# Substitutions in a minibinder against a Streptomyces anti-sigma factor

The target was a Streptomyces anti-sigma factor, possibly a single domain of it: MSADRDRAAFIAADLPELPRGKVYQLWFNDDGSMRAAGLIGPGQGTQAMLMDGPVGRATGMGLTVEPAGGSDRPTSEPVALMDFPT

The starting binder: SLIDAEVRRVRTRGGGPAVMLVLPEPSEDVSVEDVLEVVRDGLDHMVREHGESPDDAEADYRYLRDQLYAAQ

However plausible they look, all structures and binding effects described here were computed, not measured.

## 1. A18M+L21Q+L23R

A18M+L21Q+L23R was predicted to bind far more weakly than the starting design, which remained the reference. The binder's second strand had formed backbone hydrogen bonds from L21 to target A9 and from L23 to target R7, while binder A18 lay against target F10 and A12. The mutant could not be placed reliably, and no single substitution could be blamed.

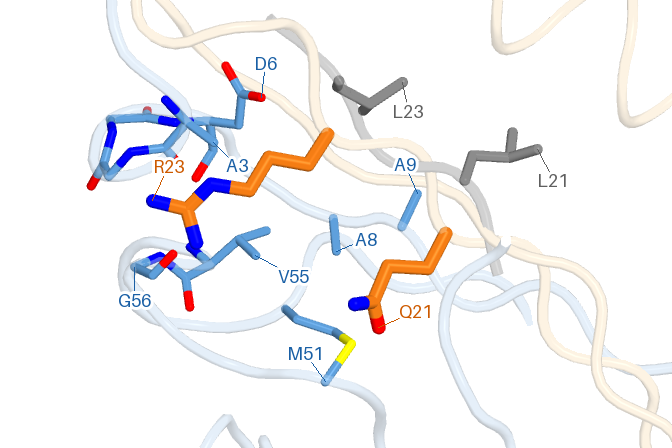
L21Q and L23R overlaid on the reference pose near target D6, A8 and A9, with old side chains gray, new ones orange and target residues blue. The close-ups each come from a single predicted structure, whose polar contacts are dashed; the text counts only contacts that most of the models share.

## 2. M46H

With M46H, computed binding dropped sharply, and no dependable pose emerged. M46, in the binder's first helix, had only grazed target I11, A12 and A13. Polar histidine may have suited that nonpolar patch poorly, but such light contacts hardly explained the size of the loss.

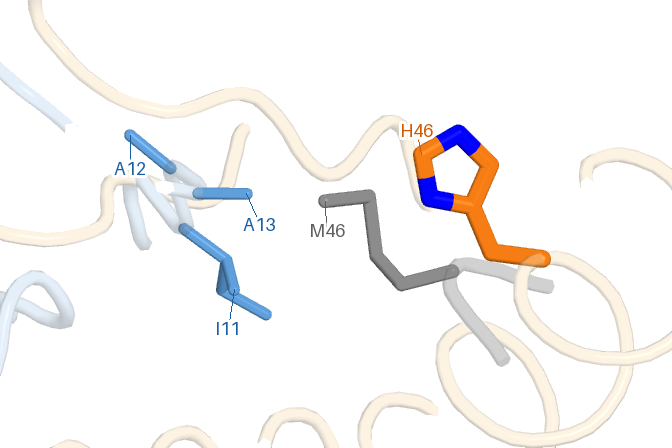
M46H overlaid on the reference pose beside target I11, A12 and A13.

## 3. E6Y+V10R+A71Y

E6Y+V10R+A71Y came out far behind in the prediction, its position on the target uncertain. Binder V10 had rested on target A80, binder A71 had brushed target R7 and L50, and binder E6 had no consistent partner. A charge at the valine's nonpolar contact was one possible cause, though either tyrosine could have contributed.

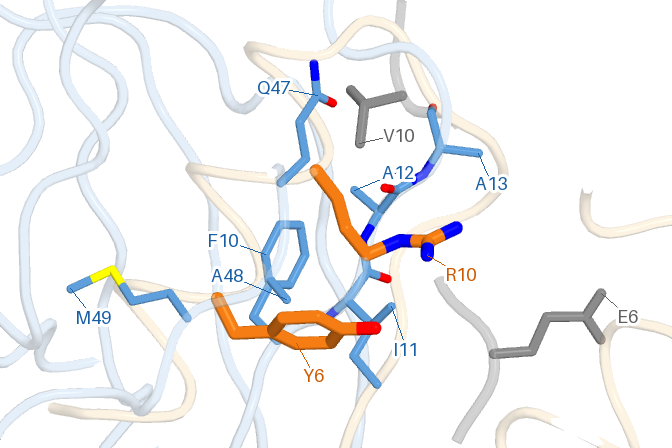
V10R and E6Y overlaid on the reference pose, with target F10, I11 and M49.

## 4. M20Y

M20Y was a much poorer predicted binder and lacked a trustworthy pose. From the binder's second strand, methionine had nestled among target A8, M51, M61, M82 and F84. This hydrophobic pocket probably accommodated a flexible chain more easily than a rigid ring carrying a hydroxyl.

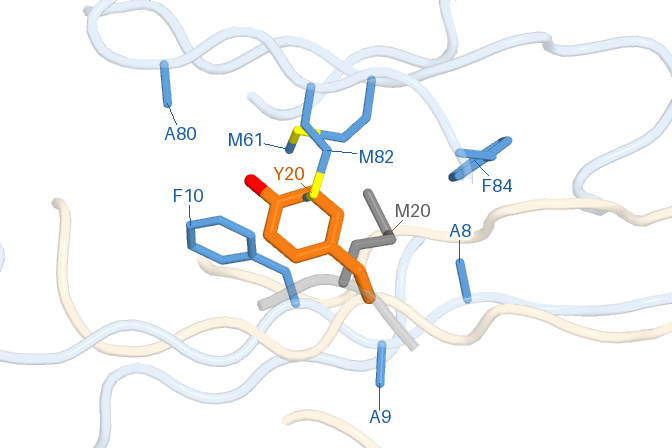
M20Y overlaid on the reference pose among target A8, M61, M82 and F84.

## 5. L23N

L23N made the modelled interaction far weaker and left the placement unresolved. Binder L23 had hydrogen-bonded to target R7 through the backbone, which asparagine could also do in principle. Its lower strand propensity or reduced hydrophobicity may have undermined the pairing.

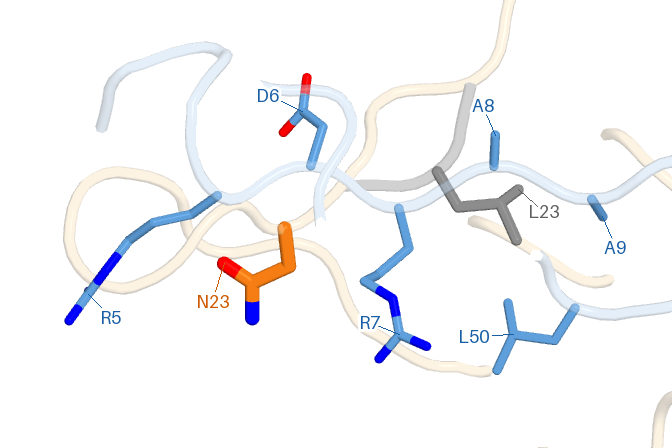
L23N overlaid on the reference pose near target R7, A9 and L50.

## 6. E6G+L23A+E25V

Computed binding fell steeply for E6G+L23A+E25V, with no reliable complex to inspect. Valine removed the charge behind binder E25's salt bridge to target R5, and alanine shortened the residue paired with target R7. Neither effect could be separated from that of the new loop glycine.

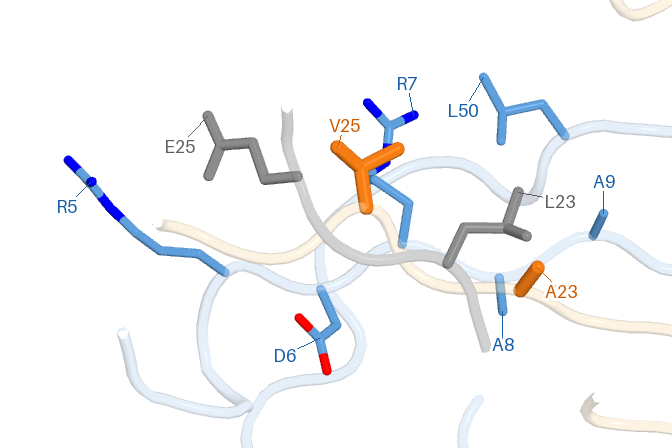
E25V and L23A overlaid on the reference pose beside target R5, D6 and R7.

## 7. A18Q

A18Q was predicted to bind much more weakly, and its pose was uncertain. The binder's alanine had tucked its methyl group against target F10 and A12. Limited room seemed a likely reason, consistent with the earlier mutant containing A18M.

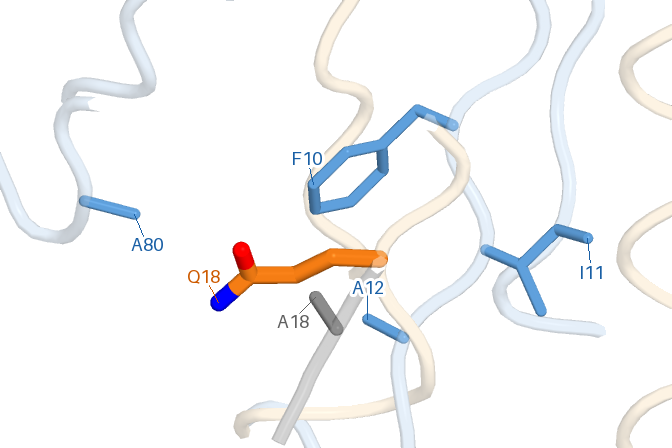
A18Q overlaid on the reference pose near target F10 and A12.

## 8. Q67Y

Q67Y came out behind in the prediction. Like glutamine, the tyrosine in the binder's second helix leaned on target L50, and binder D60 gained a hydrogen bond to the backbone of target A48. However, binder Y63 lost its packing against target T46, and binder L64 lost target I11 and M49, suggesting that the ring shifted the helix.

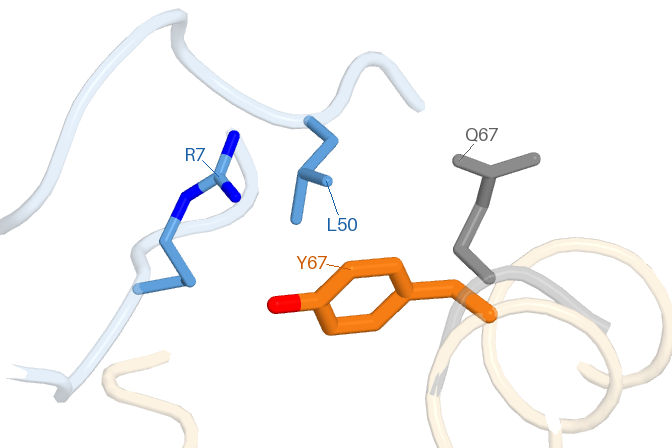
Q67Y near target R7 and L50, with the reference binder overlaid on the mutant's pose.

## 9. E25Y

The modelled interaction became much weaker with E25Y, which gave no credible pose. The binder's loop glutamate had both touched target R5 and formed a salt bridge with it. The missing charge, the bulky ring or both could have been responsible.

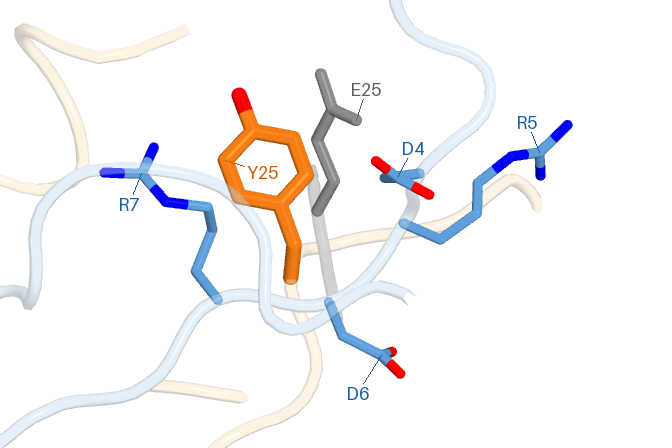
E25Y beside target D4, R5, D6 and R7.

## 10. L21F

L21F was a poorer predicted binder. Phenylalanine kept the backbone bond to target A9 and the contact with target I11, and added packing against target A9. Elsewhere, binder T12 reached target L15, while binder Y63 left target T46. These exchanges did not clearly explain the decline.

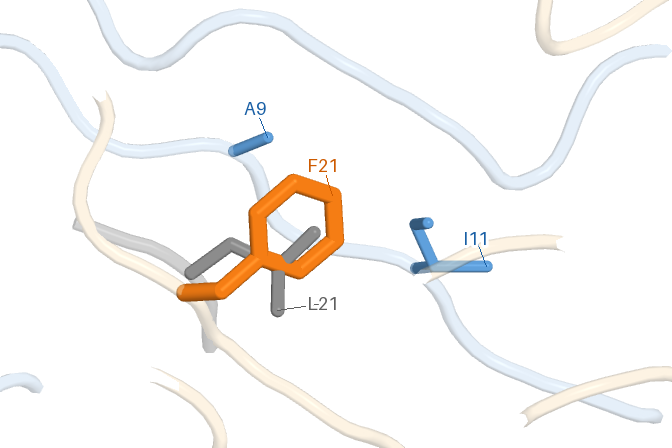
L21F against target A9 and I11.

## 11. D60A

D60A left computed binding about level and was not carried forward. In the binder's second helix, aspartate had hydrogen-bonded to target T46 and rested on target A48. Alanine only skimmed both, and binder Y63 also lost its packing against target T46, so these contacts appeared dispensable.

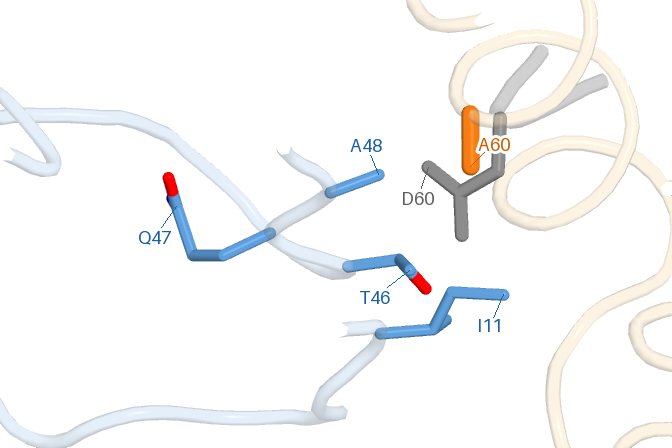
D60A near target T46 and A48.

## 12. G16F

G16F was predicted to bind far more tightly and became the reference. The binder's loop glycine had made a backbone hydrogen bond with target A13; phenylalanine instead lay against target A12, L15 and P16. Binder V10 also reached target M61, binder R11 paired its backbone with target L81, and binder M46 met target A12. Covering a nonpolar patch with the ring probably helped seat the whole loop.

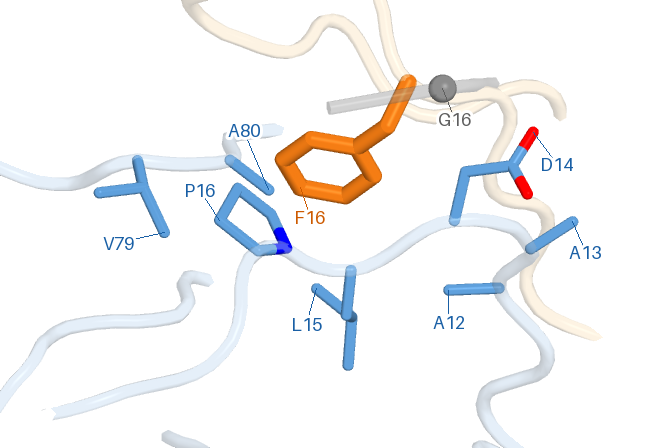
G16F beside target A12, A13, L15 and P16.

## 13. D60W

Added to the G16F reference, D60W sent computed binding far down. Aspartate had contacted target A48, whereas tryptophan spread over target T46, Q47 and A48 and hydrogen-bonded to that threonine's backbone. Despite further gains elsewhere, binder Y63 lost its hydrogen bond to target Q44 and its packing against target T46 and A48. Since alanine had been tolerated, crowding by the indole seemed likelier than a need for aspartate.

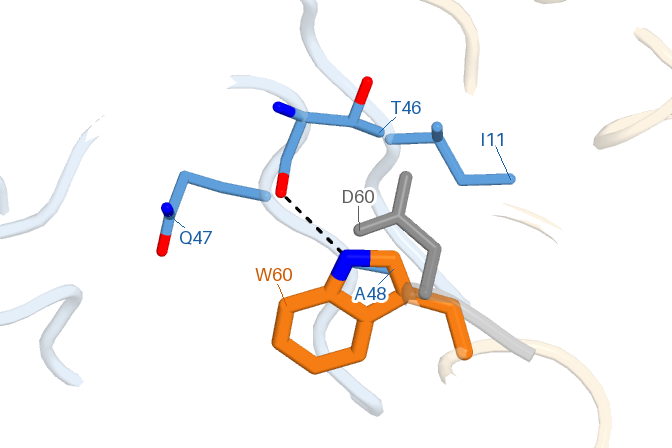
D60W against target T46, Q47 and A48.

## 14. V10F

V10F came out ahead in the prediction and joined G16F in the reference. The binder's new ring kept valine's contacts with target M61, A80, L81 and M82 and extended to the target's own F10, plausibly filling this hydrophobic site more completely. Other gains included a salt bridge from binder R13 to target E77, although binder M20 lost target M51.

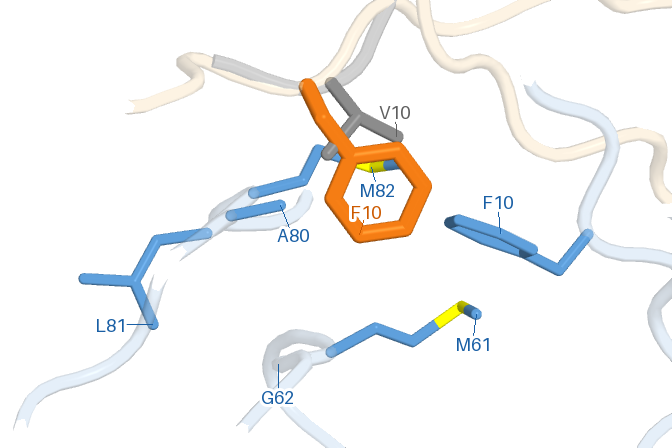
Binder V10F among target F10, M61, A80 and M82.

## 15. F16D+E25Q+L64M

F16D+E25Q+L64M was a far poorer predicted binder, with no dependable placement. Binder F16 had covered target L15, P16 and V79, binder E25 had touched target R7, and binder L64 had sat among target A9, I11, A48, M49 and L50. A carboxylate on the ring's nonpolar patch was the obvious suspect, but F16D was not tested alone.

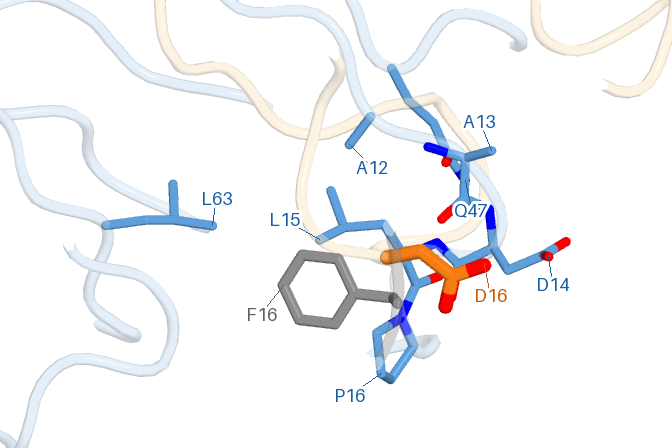
F16D overlaid on the reference pose near target D14, L15 and P16.

## 16. V19F+L21I+E52F

The modelled interaction got stronger with V19F+L21I+E52F, and all three substitutions entered the reference. Binder F19 and I21 preserved the backbone bonds to target I11 and A9, respectively, though I21 no longer packed against that alanine. Binder E52 had scarcely reached target I11, A12 and A13, whereas F52 settled against all three. Better nonpolar coverage and isoleucine's preference for strands may both have helped, but their shares could not be separated.

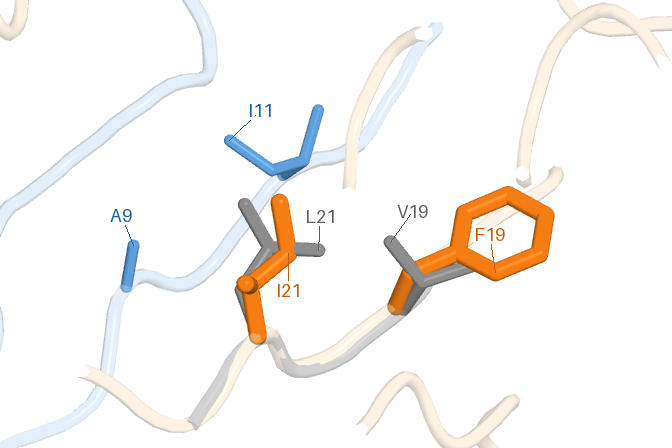
L21I and V19F beside target A9 and I11.

## 17. E25S

E25S came out roughly even in the prediction and was not kept. Glutamate had leaned on target R7, while serine hydrogen-bonded to the backbone of target R5; binder Q67 also gained a bond to the backbone of target L50. The negative charge appeared unnecessary, at least in this reference, which already lacked the salt bridge to target R5.

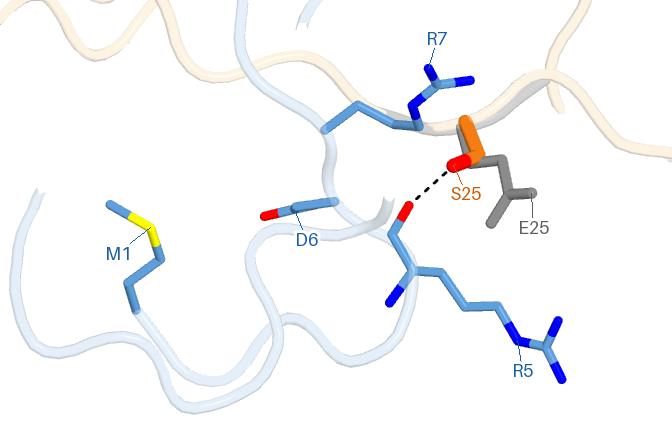
E25S near target R5, D6 and R7.

## What the predictions favored

The best design, G16F+V10F+V19F+L21I+E52F, was predicted to bind far more tightly than the start and had a confidently modelled interface: SLIDAEVRRFRTRGGFPAFMIVLPEPSEDVSVEDVLEVVRDGLDHMVREHGFSPDDAEADYRYLRDQLYAAQ

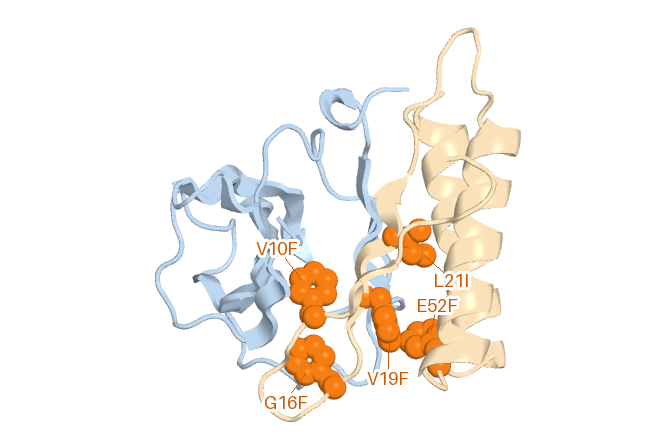
The final complex, with the target pale blue, the binder pale orange and side chains that differ from the start as orange spheres.

The predictions favored a binder whose backbone paired with the target along two stretches. Binder positions 17, 19, 21 and 23 bonded to target A13, I11, A9 and R7, while binder R11 and R13 bonded to target L81 and V79. Within the binder's second strand, they preferred a small alanine at 18, a flexible methionine at 20, and aliphatic side chains at 21 and 23.

Around that strand, they favored aromatic rings on the binder's loops: F16 over target L15 and P16, F10 beside target M61 and M82, and, less certainly, F52 over target I11 to A13. Binder Y63 and L64 added helix packing around target A48.

The single substitutions to avoid, by these predictions, were glutamine at binder position 18, asparagine at 23, histidine at 46, and the aromatic rings tried at 20, 21, 25, 60 and 67. Small replacements at 25 and 60 made little computed difference.